Side-chain choices in a minibinder against a Roseibium SMI1/KNR4 protein

The surface this binder covers belongs to an SMI1/KNR4 family protein from Roseibium. It combines aromatic side chains on a helical stretch, methionines on a strand, and a number of charged groups. The binder, 82 residues long, meets it mainly with its second and third helices.

Target sequence: MVSIKRWSKEASASKIEEFQQKIGAELPADYVDFLATYNGASFPLDAGFEDEVNEASWPVMMLYHISNTEADLTDDKYTGRFMGWNVLNNTEEMRGQFHLPNGYLCIGRAHEHALIILEISSGALYYFVEQEIENVEDFKEKMVLMANSFSKYWGGLVDEYPIY

Starting binder: MTRKEKFEEQLKEEKEIMKEKLKNLVNEPIDKDLKIKLFKVIFLKVIDLAYRNKVKVTFDEANDYAQEFFEEMIEELKKLKQ

In silico complex, binder last:
Amino acid sequence: MVSIKRWSKEASASKIEEFQQKIGAELPADYVDFLATYNGASFPLDAGFEDEVNEASWPVMMLYHISNTEADLTDDKYTGRFMGWNVLNNTEEMRGQFHLPNGYLCIGRAHEHALIILEISSGALYYFVEQEIENVEDFKEKMVLMANSFSKYWGGLVDEYPIY
Amino acid sequence: MTRKEKFEEQLKEEKEIMKEKLKNLVNEPIDKDLKIKLFKVIFLKVIDLAYRNKVKVTFDEANDYAQEFFEEMIEELKKLKQ
């Protein structure tokens, strides 16, 4: 079990429904469980997903929240500073910067300028290293599949990602 | 020099680099959106430098470094706007 730090109030059913209406799609049930339980999480710097299929380890720094008001964040120490680490804001940035297609969400990040992408329809998670992207097809070619579901990804997180 | 001392020295260098870039923001209001964006950039620099220097930081420690850095940048930006 990986060490987890929470910094957002868990998302209510009504907040999750509101978010789904904003994106025009239903989220995978296992990712909804994450939002309803944690709604944002941070990990130690050496945390990552052990991908047996690709024989790879994929680092993770944080998974974003869907909160859109300060009242949903914990401890006032972090509230205004961490409003920007939400799914929608970061997804919109990727759409502008990297041609992230509709049907995909940026749900987290790793160090070294890498992003964690959820494909809404399949529930698959991808790793994307930030780089120049010419169009949607180029973006899709540069994503690397990590896991076929959020549950698989979440269950495979470990504290001891061997970066070196 | 220890890994931590090298990390902290590089943070100091990044503060000076960012102070120069703040000049591009003197005509922008110091509002909630600017503060959120600035803190994100600063937090990511803290994490990146810790990682590059193999200094393990907790989430709270990274936020403490980022908060100090952020406060210095807001103070500098206020001075530039006067």

All structures and outcomes here come from computation, not from an assay. Each candidate is compared with the parent, the best design so far. Target residues are labelled as such, and all others are the binder's.

1. Consider p.Phe39Val/p.Asn63Lys, which is predicted to worsen binding greatly. In the parent, Phe39 on helix 2 lies against target Arg81, and Asn63 on helix 3 against target Tyr78 and Phe82. The candidate cannot be placed reliably. Plausibly valine offers the arginine too little surface, or lysine brings unwelcome length and charge.

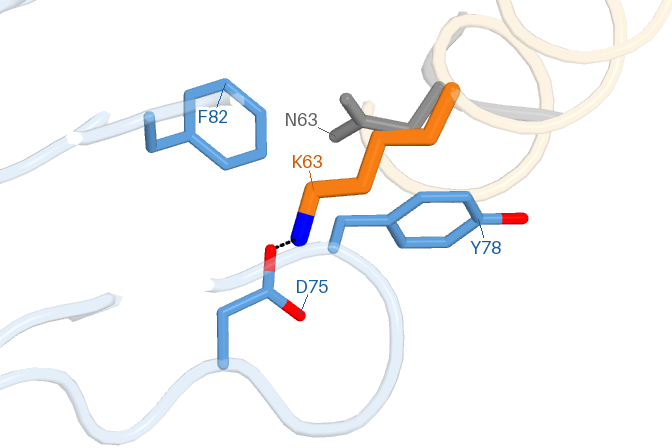
The site of p.Asn63Lys, with the old side chain gray, the new one orange, and target Asp75, Tyr78 and Phe82 blue. In every panel, a dashed line is a polar contact in that particular model; the text goes by what most predictions agree on, which may be fewer bonds.

2. Under p.Asp60Val/p.Asn63Tyr, the predicted affinity moves sharply downward. Valine cannot keep the salt bridge between Asp60 on helix 3 and target Lys5, and tyrosine may crowd target Tyr78 and Phe82. No dependable complex emerges to separate these explanations.

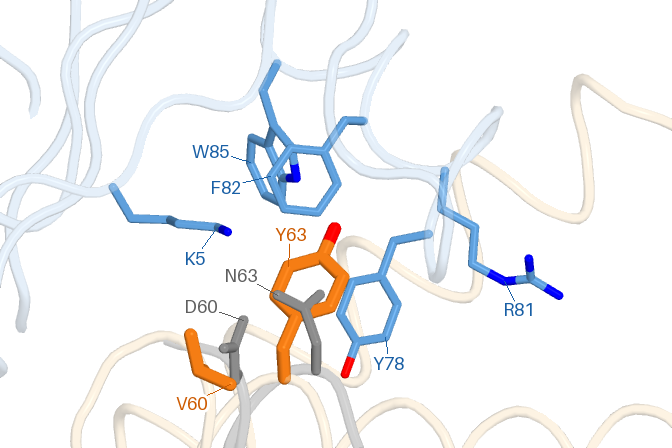
Mutations p.Asp60Val/p.Asn63Tyr with target Lys5, Tyr78 and Phe82.

3. Upon p.Ile36Asn/p.Gln67Glu, the complex is expected to form less readily. Ile36 on helix 2 grazes target Gly80, Met83 and Gly84, while Gln67 on helix 3 hydrogen-bonds to target Arg81. Glutamate could in principle pair with that arginine, but the candidate's placement is uncertain and the cause stays open.

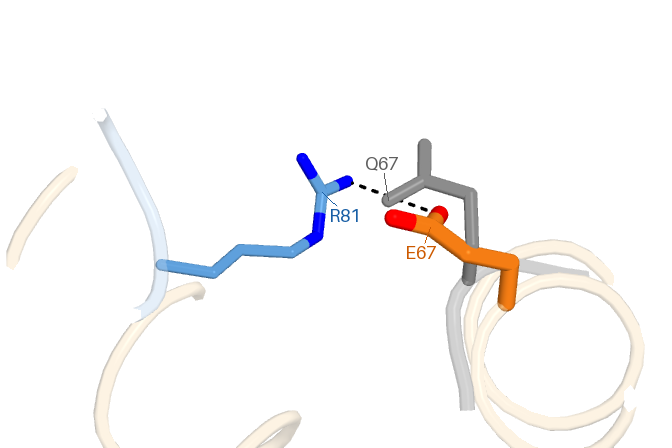
Mutation p.Gln67Glu with target Arg81.

4. So, p.Ile36Thr/p.Tyr51His versus the parent: the candidate is predicted to bind more weakly. Tyr51 on helix 2 rests on target His111 and Glu112 in the parent. Histidine may cover them less well, and threonine makes position 36 more polar, though there is no trustworthy arrangement to inspect.

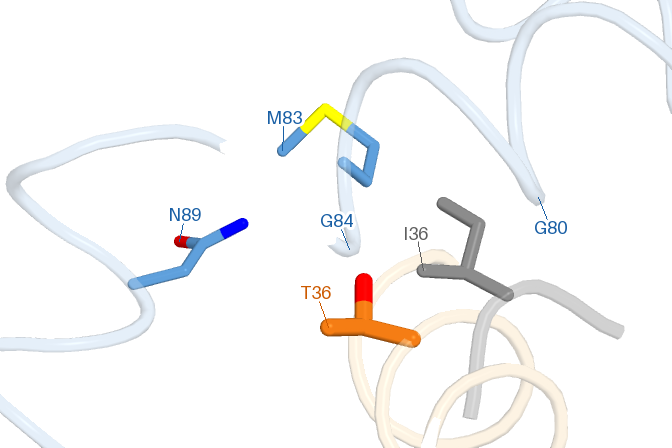
Mutation p.Ile36Thr with target Gly80, Met83 and Gly84.

5. With p.Thr58Asp/p.Asn63Ser, the binder ranks above the parent in predicted binding. Loop position 58, previously without a lasting partner, now touches target Leu45, and serine keeps the contacts with target Tyr78 and Phe82. Elsewhere Lys32 reaches target Glu70 and Asp48 reaches target His113, while Lys40 leaves target Gly84. The smaller serine may let helix 3 settle better, although either mutation could be responsible. This candidate becomes the parent.

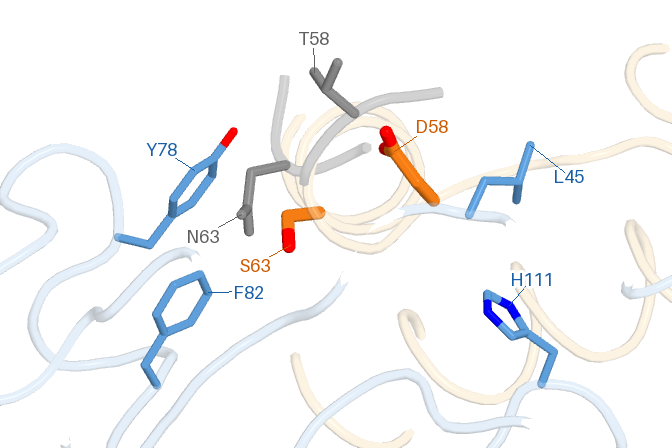
Mutations p.Thr58Asp/p.Asn63Ser with target Leu45, Tyr78 and Phe82.

6. With p.Phe59Tyr/p.Gln67Lys, the modelled association deteriorates badly. Phe59 on helix 3 sits among target Trp7, Ser42, Met61, Met62, Phe82 and Trp85. Tyrosine retains only target Ser42 and Met61, hydrogen-bonding to the latter's backbone, and the binder shifts. Position 67 touches target Tyr78 before and after, so the likelier trouble is a hydroxyl in a largely nonpolar pocket.

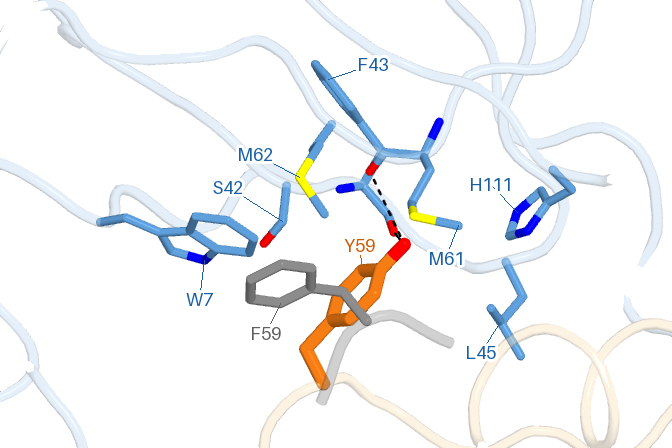
Mutation p.Phe59Tyr with target Trp7, Ser42, Met61 and Met62.

7. Consider p.Leu44Ala/p.Lys56Val, which is computed to weaken binding severely. In the parent, Leu44 on helix 2 meets target Trp85 and Arg109. Lys56, in the loop, touches target Leu45 and Tyr164 and pairs with target Asp46. The candidate finds no convincing position, perhaps because nonpolar bulk and a salt bridge disappear together.

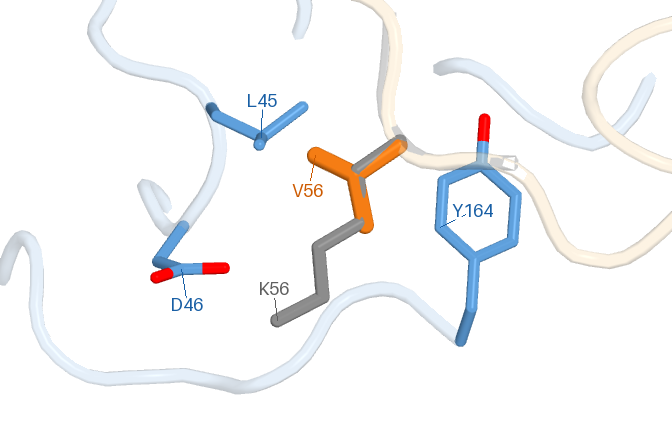
Mutation p.Lys56Val, laid onto the parent's pose, with target Leu45, Asp46 and Tyr164.

8. Under p.Phe39Glu/p.Tyr51Ile, the computed affinity moves downward. Glu39 stays against target Arg81 and hydrogen-bonds to its backbone, but lacks the ring's contact with target Phe82. Position 51 trades target Glu112 and Tyr164 for target His111, and Lys32 loses target Glu70. The new hydrogen bond apparently does not repay the lost aromatic surface.

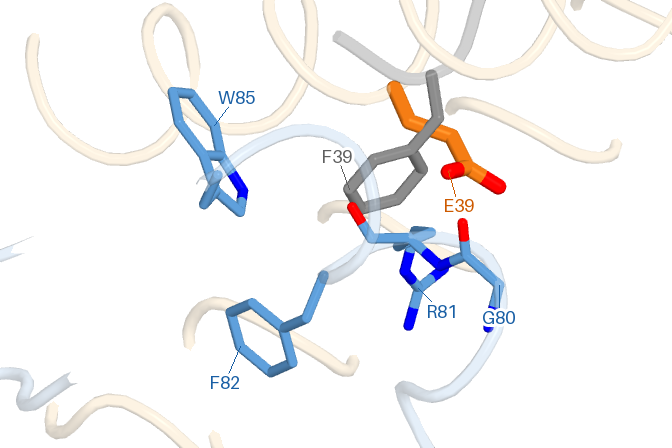
Mutation p.Phe39Glu with target Arg81 and Phe82.

9. Upon p.Asp60Thr/p.Ser63Asn, the complex is predicted to form far less readily. At position 60, the salt bridge to target Lys5 becomes a hydrogen bond. The restored Asn63 leaves target Tyr78 and Phe82 and only brushes target Arg81 and Trp85. This fits a preference for charge at 60, small size at 63, or both.

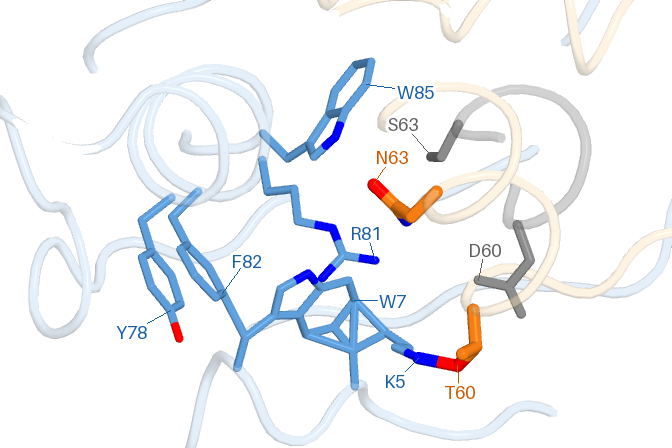
Mutations p.Asp60Thr/p.Ser63Asn with target Lys5, Tyr78, Arg81 and Phe82.

10. So, p.Lys54Arg/p.Lys56Gly versus the parent: the candidate is predicted to bind more tightly. Lys54 has no consistent partner, whereas Arg54 lies on target Leu45 and forms a salt bridge with target Asp46, taking over these roles from Lys56. Gly56 merely skims that leucine and may help the loop turn. Lys40 regains target Gly84, while Asp48 loses target His113. Both mutations are carried forward.

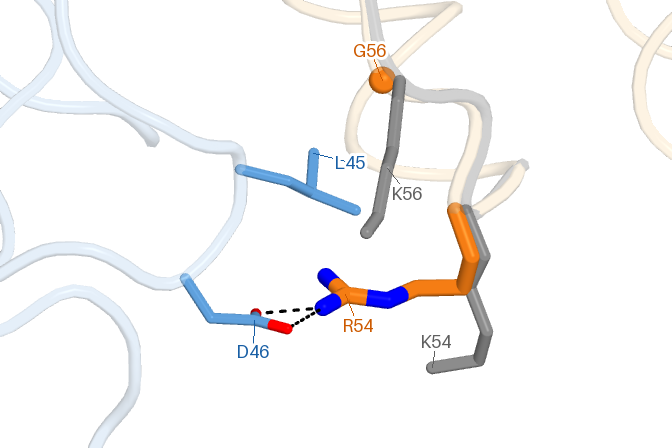
Mutations p.Lys54Arg/p.Lys56Gly, with the old binder laid onto the new pose, beside target Leu45 and Asp46.

11. With p.Glu68Asp/p.Lys78Glu, the binder ranks far below the parent in predicted binding. Neither helix 3 position holds a steady target contact, before or after. Yet Arg54 loses target Leu45, and Asp60 loses a salt bridge to target Arg81. Local contacts do not explain this; an indirect effect on the helix is possible, since aspartate favors helices less than glutamate does.

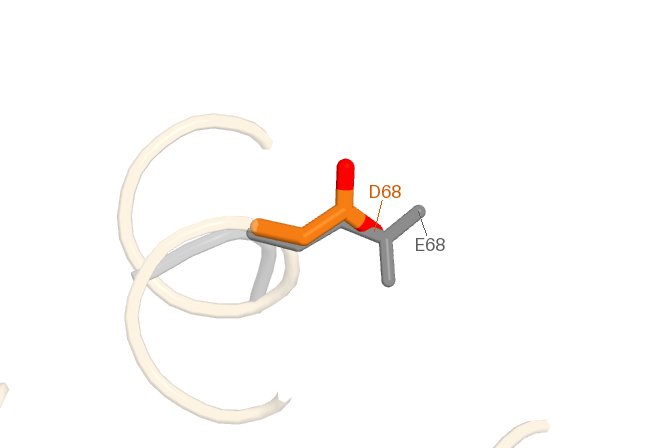
Mutation p.Glu68Asp, with no target residue near enough to draw.

12. With p.Phe39Tyr/p.Ile47Leu, the computed association deteriorates. Position 39 still meets target Gly80 and Arg81, and position 47 on helix 2 still meets target Met61. The visible loss is a salt bridge from Asp58 to target Lys5, so contacts at the mutated sites leave the result unexplained.

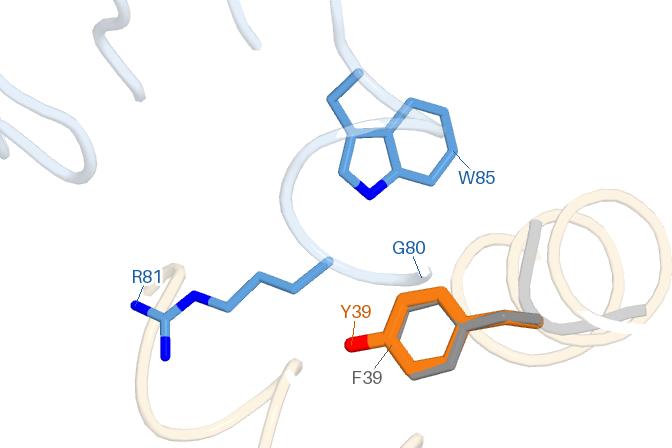
Mutation p.Phe39Tyr with target Gly80, Arg81 and Trp85.

13. Consider p.Leu44Met/p.Arg54Tyr, which is expected to worsen binding greatly. Met44 keeps target Trp85 and Arg109 and adds target Met61. Tyr54 touches target Ile163, giving up target Leu45 and the salt bridge to target Asp46. Losing that pairing is a plausible cause, though methionine may share the blame, and Phe59 also loses target Trp85.

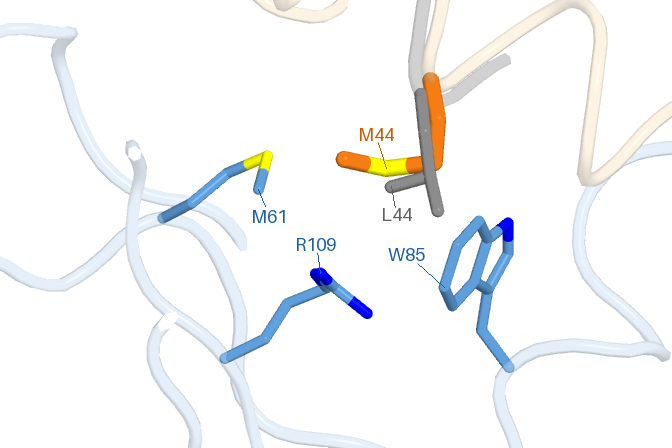
Mutation p.Leu44Met with target Met61, Trp85 and Arg109.

14. Under p.Ile47Val/p.Asp60Ile, the predicted affinity falls. Valine preserves the contact with target Met61. Ile60, however, only grazes target Asp75, where aspartate forms salt bridges with target Lys5 and Arg81. This again suggests that these basic residues favor an acidic partner.

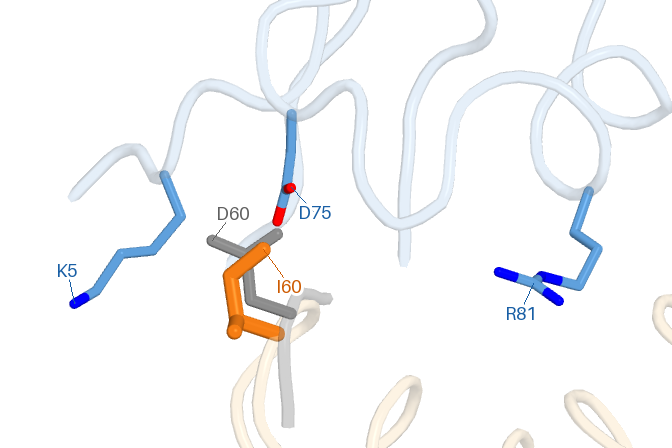
Mutation p.Asp60Ile with target Lys5, Asp75 and Arg81.

15. Upon p.Phe43Val/p.Phe59Ala/p.Ser63Thr, the modelled complex forms less readily. Position 43 on helix 2 still touches target Trp85. Ala59 keeps target Trp7 and its backbone hydrogen-bonds to target Ser42, but it loses target Met62 and Trp85. Position 63 moves from target Arg81 to target Phe82. The binder shifts and Lys40 leaves target Gly84 and Trp85, suggesting that the lost rings help seat the helices.

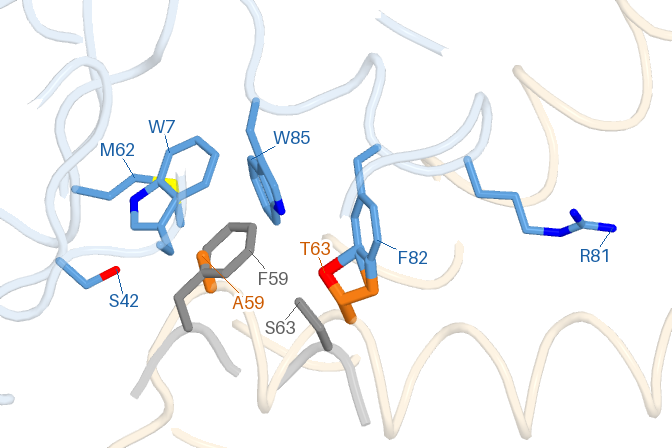
Mutations p.Phe59Ala/p.Ser63Thr with target Trp7, Ser42, Met62, Phe82 and Trp85.

16. So, p.Glu28Ile/p.Phe43Tyr/p.Ile47Met versus the parent: the candidate is computed to bind more tightly. Tyr43 keeps target Trp85 and adds target Met62. Met47 stays on target Met61, which Leu44 now reaches too, while loop position 28 remains without a stable partner. Fuller packing over the target's methionines may outweigh the hydrogen bonds that Lys40 loses to target Gly84 and Asn89. No single mutation can be credited, and all three are kept.

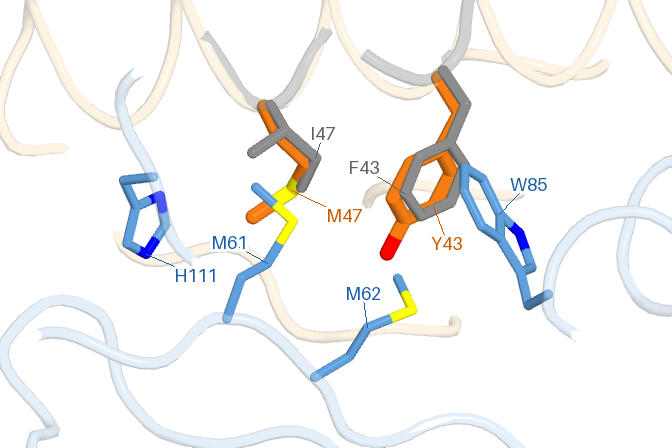
Mutations p.Phe43Tyr/p.Ile47Met with target Met61, Met62 and Trp85.

17. With p.Leu44Tyr/p.Tyr51Val, the binder ranks far below the parent in expected affinity. In the parent, Leu44 fits among target Met61, Trp85 and Arg109, and Tyr51 covers target Leu45, His111 and Glu112. Tyrosine may be too large for the first site and valine too small for the second, but the candidate has no reliable structure to confirm it.

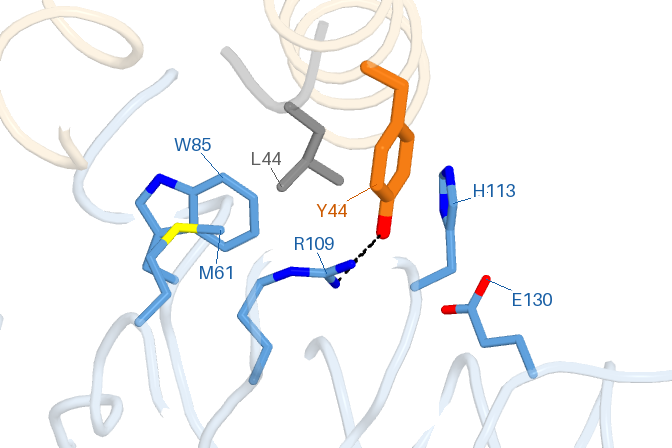
Mutation p.Leu44Tyr with target Met61, Trp85 and Arg109.

The best design is candidate 16, predicted to bind far better than the starting binder. It carries p.Glu28Ile/p.Phe43Tyr/p.Ile47Met/p.Lys54Arg/p.Lys56Gly/p.Thr58Asp/p.Asn63Ser.

Final binder: MTRKEKFEEQLKEEKEIMKEKLKNLVNIPIDKDLKIKLFKVIYLKVMDLAYRNRVGVDFDEASDYAQEFFEEMIEELKKLKQ

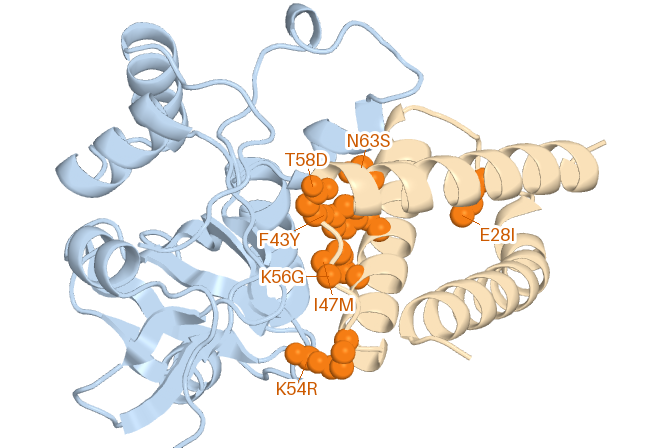
The final complex, with the target pale blue, the binder pale orange, and side chains that differ from the start as orange spheres.

Because every candidate combines mutations, the preferences of single positions are inferences. The predictions favor a nonpolar core over target Met61, Met62 and Trp85, made of phenylalanine at 59, an aromatic ring at 43, leucine at 44 and methionine at 47. Further rings flank this core, with Phe39 against target Arg81 and Tyr51 against target His111 and Glu112.

Around the core, the predictions favor complementary charges. Asp58 and Asp60 pair with target Lys5, Asp60 and Asp64 with target Arg81, and Arg54, accompanied by Gly56, with target Asp46. Lys32 and Lys40, never mutated, pair with target Glu70 and Glu93. Position 63 does best as a small serine. The changes to avoid, as modelled, are removing the charge at 60, enlarging 63, replacing Leu44 or the rings at 39, 51 and 59, and leaving target Asp46 without a basic partner.